# A nanobody against an HTH merR-type domain-containing protein

The surface covered by the nanobody ran from the N-terminal loop of an HTH merR-type domain-containing protein, from the Terrabacteria group, onto neighbouring helices. It offered a hydrophobic patch beside a stretch of acidic and basic side chains.

Target sequence: MDKNQPLYVISIAAELVGMHPQTLRLYERIGLIKPRRSERKTRLYSDEDIERLRKIQHLTQDLGVNLAGAEVILGMIGKLDTMRQEMEQEMEQMREEMEEEVRRIKQRFEGESVEEI

Starting nanobody: QVQLQESGGGLVQPGGSLRLSCAASGRTTNVLRSSWFRQAPGKEREFVAVANLITGKTFYADSVQGRFTVSRDDAKNTVYLQMNSLKPEDTAVYYCAINRELSPLSETTYWGQGTQVTVSS

Predicted starting complex, target first:
């Protein structure tokens, strides 16, 4: 159940975000979104694409950021998300290694306790 | 945290009808849209229907347009998919999903476990 699966044709995607389809085409052309293509080359927009379109709306309409600024901000958010994911993976790996070491220590002590009796 | 539970699936003859339910529990505020997807064996999951909960508009895949209808009961936090004139091609596991807005810059999708719909004589 991948948020990135192609889900919506351009007419539906445009309606979901309250934009004109030509605005979505412009955003693709300048690199703000990258929808997938079907085998018949139809543009398909995922839930992630919808979320990104709503972010662009917020930056441009609510905060007054122009499209060039919106691109920079979205890129920075993406880099921060990547860094956060990498840190979370490293912390989970450390936690798993610590749990395995505790398990090994417990197995040694359980063996020693039985033998010492 | 939001949990979704689909129900209403089953075996039905071609031309028959079923109503699927998707009950939401937990933190159900700020829902942007609710949707239905389906996945037949060996096929990719495909879009079926979506209700834009901000505007109230509904949209359907071409293959189900005119046969399926999405409705909602806000008091029960439940979304329905009414499926009429069912065909063998509608056989699939049906999933409901909701997208919640966490902030203007973030949303999260919650999925149900799915309910089987089988259309055969």
């Amino acid at each position: 159940m991948d948020k990135n699966q192609p889900l919506y044709v351009i007419s539906i995607a445009a309606e979901l975000v309250g934009m004109h389809p030509q605005t979505l085409r412009l955003y693709e052309r300048i690199g703000l979104i990258k929808p997938r293509r079907s085998e018949r080359k139809t543009r398909l927009y995922s839930d992630e694409d919808i979320e990104r379109l709503r972010k662009i709306q917020h930056l441009t309409q609510d905060l007054g950021v122009n499209l060039a600024g919106a691109e920079v901000i979205l890129g920075m958010i993406g880099k921060l998300d990547t860094m956060r994911q990498e840190m979370e993976q490293e912390m989970e790996q450390m936690r798993e290694e610590m749990e395995e070491e505790v398990r090994r220590i417990k197995q040694r002590f359980e063996g020693e306790s039985v033998e010492e009796i | 945290q939001v949990q979704l539970q689909e129900s209403g699936g089953g075996l039905v003859q071609p031309g028959g009808s079923l109503r699927l339910s998707c009950a939401a529990s937990g933190r159900t505020t700020n829902v942007l849209r609710s949707s239905w997807f389906r996945q037949a064996p060996g096929k990719e999951r495909e879009f079926v229907a979506v209700a834009n909960l901000i505007t109230g508009k509904t949209f359907y895949a071409d293959s189900v347009q005119g046969r399926f209808t999405v409705s909602r009961d806000d008091a029960k936090n439940t979304v329905y998919l009414q499926m009429n004139s069912l065909k063998p091609e509608d056989t699939a596991v049906y999933y409901c999903a909701i997208n919640r807005e966490l902030s203007p810059l973030s949303e999260t999708t919650y999925w149900g476990q799915g309910t089987q719909v089988t259309v055969s004589s």

At the outset, binder F47, V50 and F59 covered the patch formed by target Y8, I12 and L16. Binder R33 in CDR1 paired with target D47, while E101 and E107 in the binder's CDR3 paired with target R54. Numbering is sequential along each chain and follows no antibody scheme.

Structures and outcomes were computed, not measured, with each effect reflecting how a predicted interface was rated. Every mutant was made from the working design, the best nanobody up to that point.

## 1. N99K and P104H

Predicted binding was weaker with N99K and P104H in CDR3. Binder N99 had grazed target D47, and binder P104 had rested against target H58. The mutant could not be placed reliably, so neither replacement could be singled out, and both were dropped.

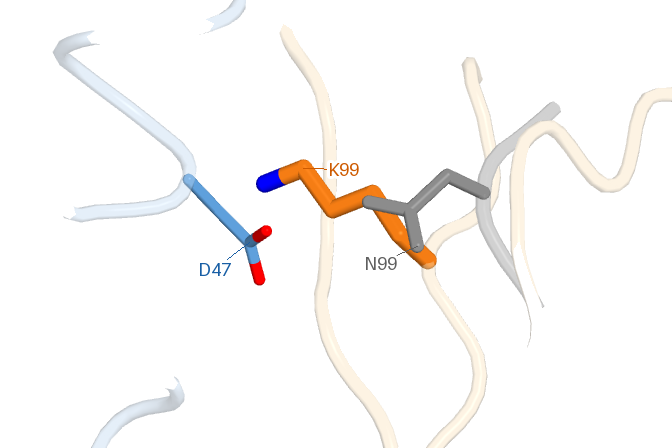
N99K near target D47, with the old side chain gray, the new one orange and target residues blue. Throughout, dashed lines are the polar contacts of just the one model drawn; some don't hold up in repeat predictions, and the text doesn't count them.

## 2. N52R and L105F

Together, N52R in CDR2 and L105F in CDR3 were predicted to be tolerated, without gain. The arginine kept the contact with target L16 and hydrogen-bonded to the backbone of target E15. The phenylalanine lay against target K55 and H58 as leucine had, adding a backbone hydrogen bond to K55 and a contact with target I77. However, binder K57 lost its salt bridge to target E15, and binder F59 left target I12. Gains and losses may have cancelled, and the pair was not kept.

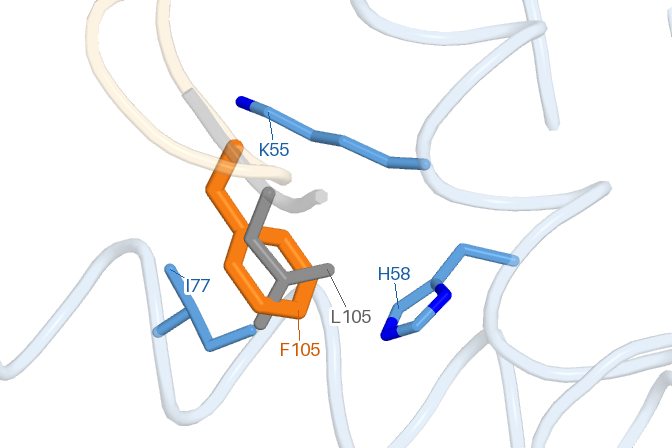
L105F with target K55, H58 and I77.

## 3. V50A and E107R

V50A in CDR2 with E107R in CDR3 made predicted binding far weaker and was rejected. Binder V50 had sat against target Y8 and L16, and binder E107 had paired with target R54. No dependable pose emerged, but less hydrophobic cover or a positive charge facing R54 could each have contributed.

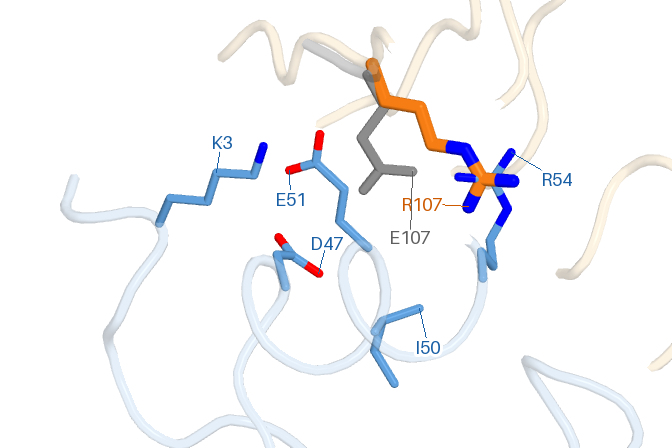
E107R laid onto the earlier design's pose, with target D47, I50, E51 and R54.

## 4. R33Y

The single CDR1 replacement R33Y was predicted to be severely damaging. The arginine had formed a salt bridge with target D47 and leaned on target I50. Tyrosine offers nonpolar surface but no positive charge, a plausible cause, although the mutant's placement was uncertain. Arginine stayed.

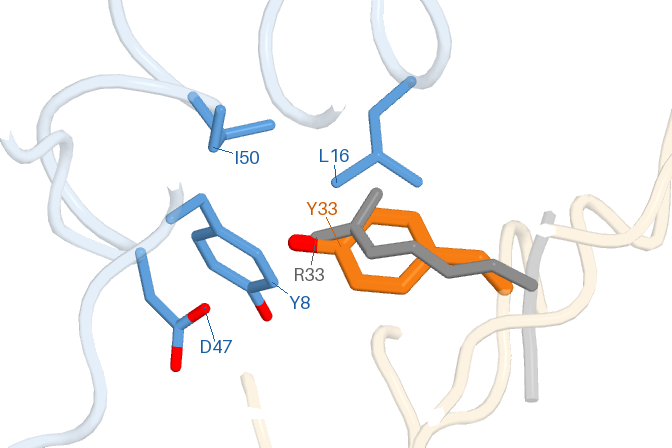
R33Y among target Y8, L16, D47 and I50.

## 5. I54P

With I54P in CDR2, predicted binding was stronger, and the mutant became the working design. Neither isoleucine nor proline touched the target consistently, though binder R45 in the framework gained a backbone hydrogen bond to target Q5. Proline restricts the backbone and may have steadied the loop, but local contacts did not explain the gain.

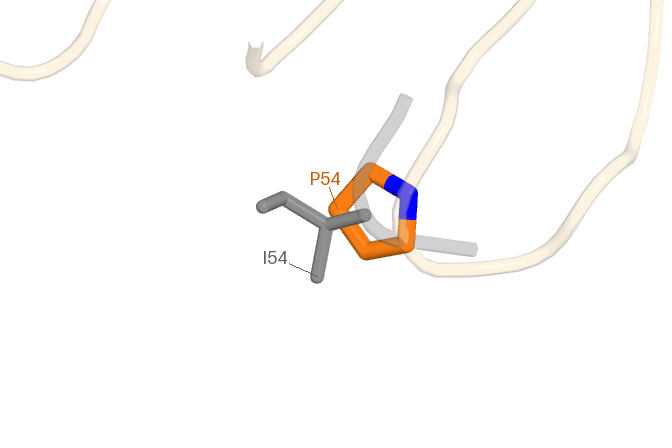
I54P, with no target residue near enough to be drawn.

## 6. N99S and E107N

The CDR3 pair N99S and E107N was predicted to be advantageous and was carried forward. Serine hydrogen-bonded to target D47, which the old asparagine had only brushed. Binder E107 had bonded to target E51 and R54 but lay near the like charge of target D47; its neutral successor touched target D47, E48 and E51 lightly.

The nanobody shifted, with binder L32 moving from target R54 to E51 and binder R33 gaining a salt bridge to that glutamate. Removing a negative charge from an acidic neighbourhood may have helped, though neither replacement was tested alone.

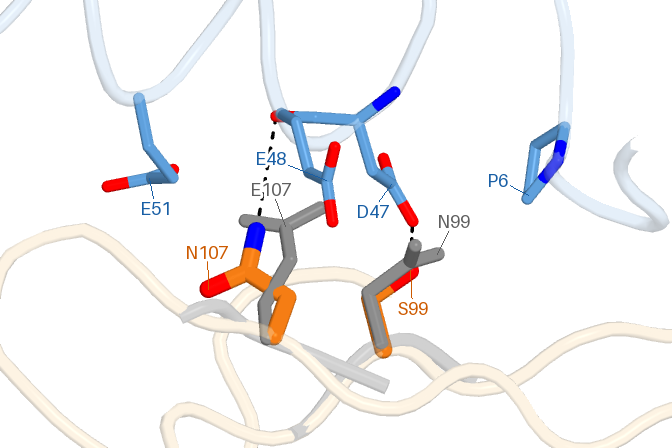
E107N and N99S with target P6, D47, E48 and E51, the old binder laid onto the new pose.

## 7. R33Y

In this new background, R33Y left predicted binding far weaker and was discarded. Tyrosine preserved the arginine's contacts with target L16 and I50, but not its salt bridges to target D47 and E51. The binder moved, and its L32, V50 and F59 parted from target E51, Y8 and L16, respectively. Nonpolar contact at this position appeared insufficient without the charge.

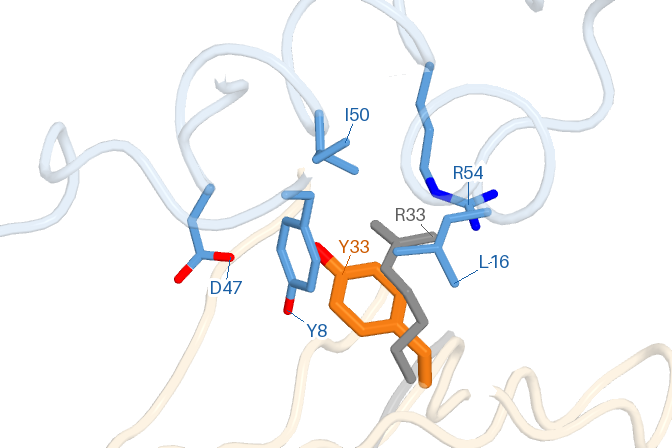
R33Y with target Y8, L16, D47, I50 and R54, the old binder laid onto the new pose.

## 8. F59R

A large loss of predicted binding followed F59R in CDR2, so phenylalanine was retained. Its ring had lain against target E15 and L16. Arginine could in principle pair with the glutamate, but no reliable arrangement was found. A charged group was probably a poor substitute for a ring beside the hydrophobic patch.

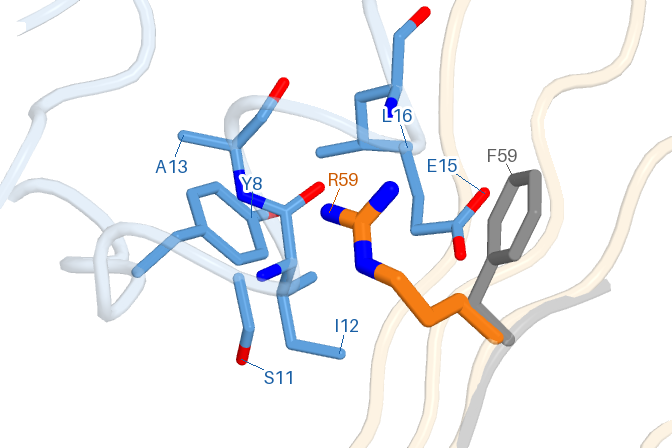
F59R laid onto the earlier design's pose, with target Y8, I12, E15 and L16.

## 9. R33K and S99V

Combining R33K with S99V was predicted to be highly damaging, and neither was kept. Both original side chains had engaged target D47; the mutant's contacts were uncertain. Lysine retains the charge but lacks arginine's broad hydrogen-bonding group, and valine lacks serine's hydroxyl. Either change could have undermined recognition of the aspartate.

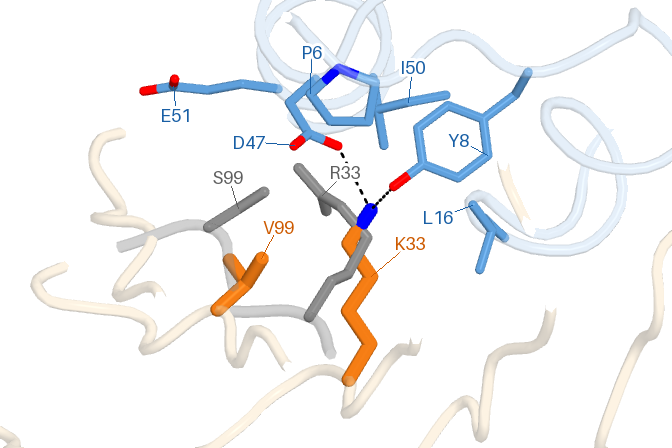
R33K and S99V with target P6, Y8, L16, D47, I50 and E51.

## 10. S99N and L105F

Predicted binding was essentially unchanged by S99N and L105F, and the working design stood. Asparagine hydrogen-bonded to target D47 as serine had, and phenylalanine took over leucine's contact with target I77. Elsewhere, binder S35 gained a hydrogen bond to target Y8, while binder R33 approached the like charge of target R54. Tolerance of the restored asparagine hinted that serine itself was not essential to the gain in mutant 6.

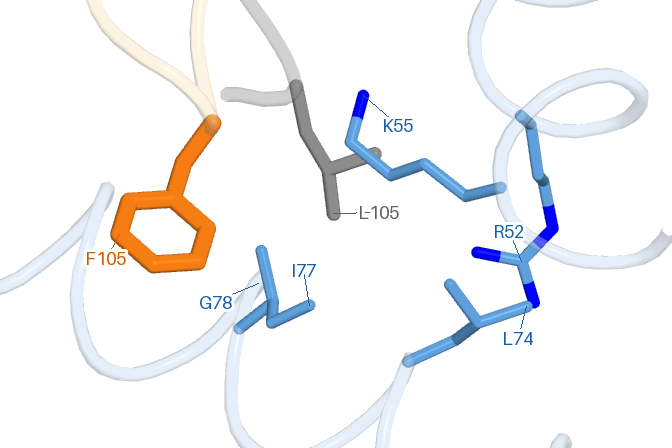
L105F with target R52, K55, L74, I77 and G78.

## 11. S106I

S106I in CDR3 was predicted to be damaging and was set aside. Serine had skimmed target D81 and Q85; isoleucine skimmed target E48 and Q85, and binder W111 lost its contact with target N4. A branched hydrophobic residue may have suited these polar surroundings poorly, but such faint contacts offered little explanation.

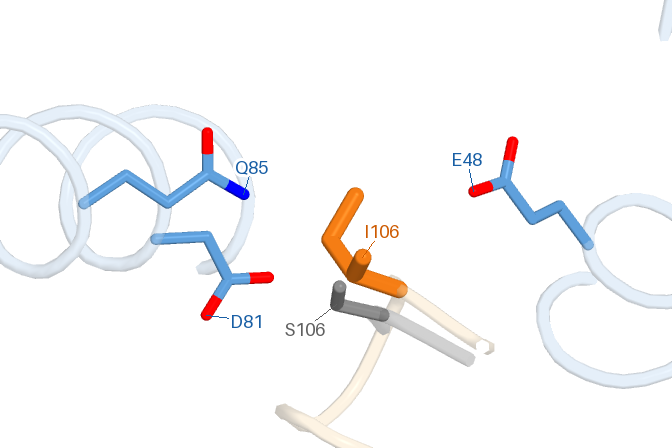
S106I near target E48, D81 and Q85.

## 12. N52D and E101P

N52D in CDR2 and E101P in CDR3 gave stronger predicted binding, and both entered the working design. Aspartate stayed against target L16 and added a salt bridge to target R54, whereas binder position 101 had no persistent contact before or after. Binder R33 gained a hydrogen bond to the backbone of target D47, and binder L105 reached target K55. Binder F37 left target Y8, and binder T109 lost its hydrogen bond to target D47.

Binder R33 also drew near target R54, so the aspartate may have eased their repulsion. The proline may equally have shaped CDR3, and the credit could not be divided.

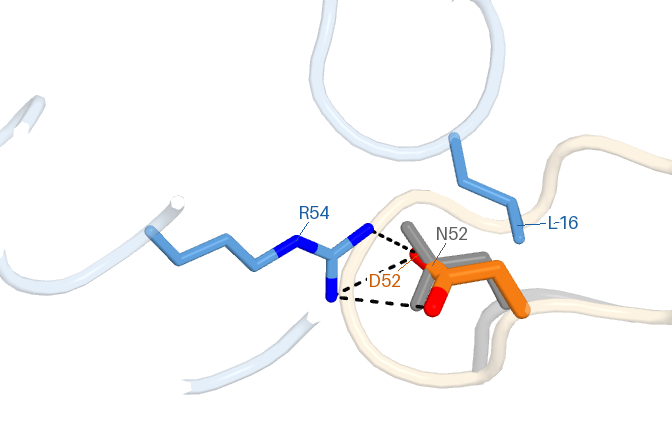
N52D with target L16 and R54.

## 13. L105I

L105I was predicted to be tolerated but brought no advantage, so leucine remained. The side chain kept its contact with target I77 while exchanging target K55 for G78 and D81. Along with the phenylalanine mutants, this suggested a site open to several hydrophobic shapes.

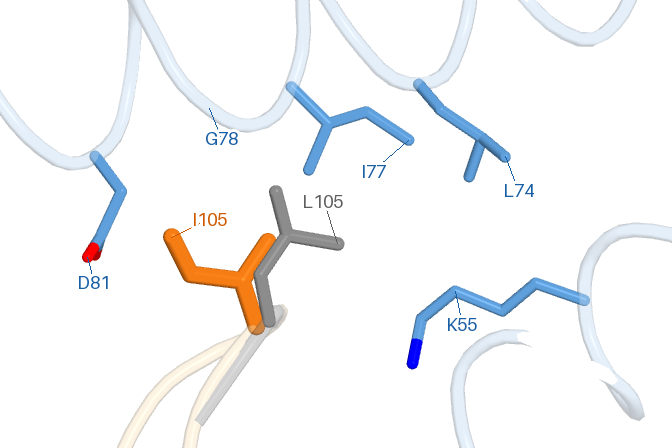
L105I with target K55, L74, I77, G78 and D81.

## 14. T29D

T29D in CDR1 made little difference to predicted binding and was not adopted. Neither threonine nor aspartate made lasting contact with the target, which probably left the new charge without a partner.

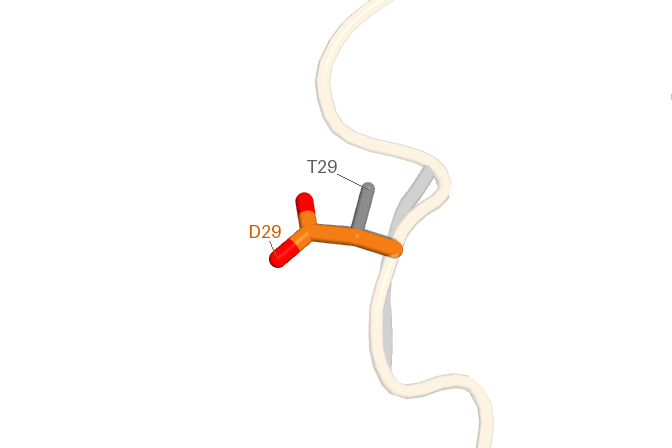
T29D, with no target residue within drawing distance.

## 15. S106R and T108K

The CDR3 replacements S106R and T108K were predicted to be neutral and were not kept. Binder position 106 still only grazed target E48, now also target D81, and binder position 108 remained at the fringe of target D2. Binder T109 lost contact with target Q5. Despite acidic neighbours, neither new charge formed a salt bridge.

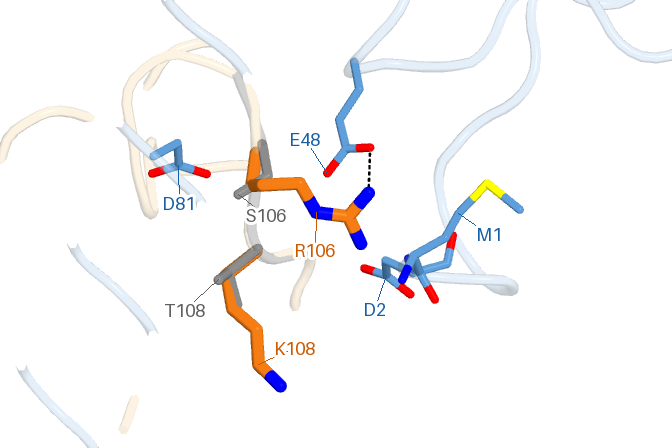
S106R and T108K with target M1, D2, E48 and D81.

## 16. N30G and S106R

With N30G in CDR1 and S106R, predicted binding stayed about level, leaving the working design unchanged. Binder position 30 had no stable contact in either form. The arginine now lay against target E48 and Q85 and hydrogen-bonded to the latter. These peripheral contacts may have barely repaid the cost of ordering a flexible side chain.

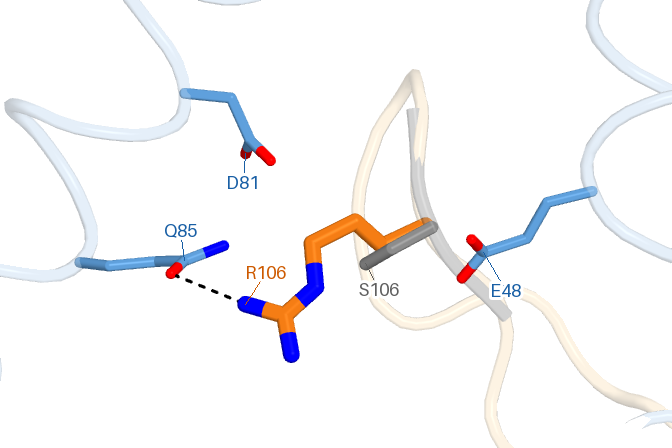
S106R with target E48, D81 and Q85.

## 17. V50D and S103N

V50D in CDR2 with S103N in CDR3 was predicted to be severely damaging and was rejected. Valine had covered target Y8 and L16, and serine had hydrogen-bonded to target D81. The mutant had no trustworthy pose. Burying a carboxylate against the hydrophobic patch was a likely penalty, though a contribution from S103N could not be excluded.

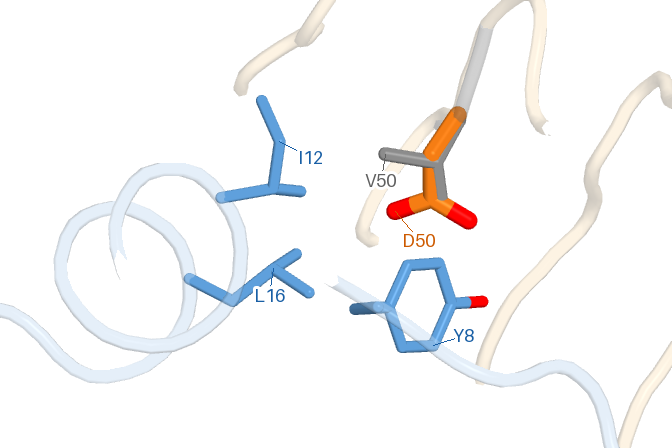
V50D laid onto the earlier design's pose, with target Y8, I12 and L16.

## The resulting design and the target's preferences

The best design overall was mutant 12, carrying N52D, I54P, N99S, E101P and E107N. Its predicted binding was far stronger than that of the starting nanobody, although confidence in the modelled interface was only moderate.

Final nanobody: QVQLQESGGGLVQPGGSLRLSCAASGRTTNVLRSSWFRQAPGKEREFVAVADLPTGKTFYADSVQGRFTVSRDDAKNTVYLQMNSLKPEDTAVYYCAISRPLSPLSNTTYWGQGTQVTVSS

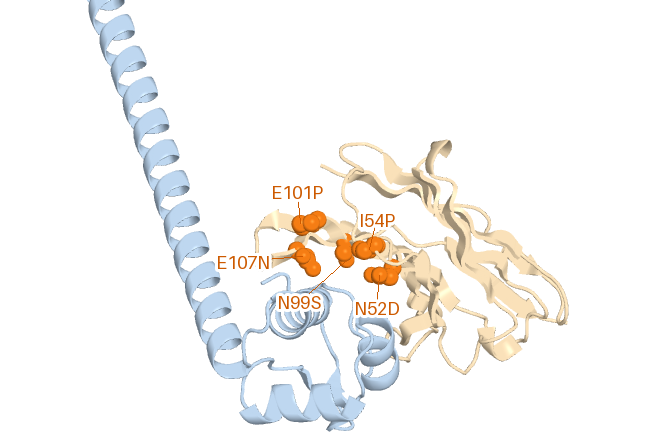
The whole final complex, with the target pale blue, the binder pale orange and side chains that differ from the start as orange spheres.

The predictions favored arginine at binder position 33, lying against target L16 and I50 and pairing with target D47 and E51. Around D47 they favored neutral hydrogen-bonding residues: serine or asparagine at binder position 99, and asparagine at 107, which in the final model bonded to target D47 and E48. Binder D52 complemented target R54, although its benefit was seen only together with E101P. Proline at binder position 54 helped without steady contact.

Hydrophobic cover was also favored, with binder F47, V50 and F59 over target Y8, I12 and L16, and leucine, isoleucine or phenylalanine at binder position 105 against target I77. Binder F37, T109 and W111 held the target's N-terminal loop but were never varied.

The predictions argued against replacing binder R33, or placing arginine at binder position 59 or isoleucine at 106. From paired replacements only, they also cautioned against shrinking or charging binder V50, valine at binder position 99, and positive charge at 99 or 107.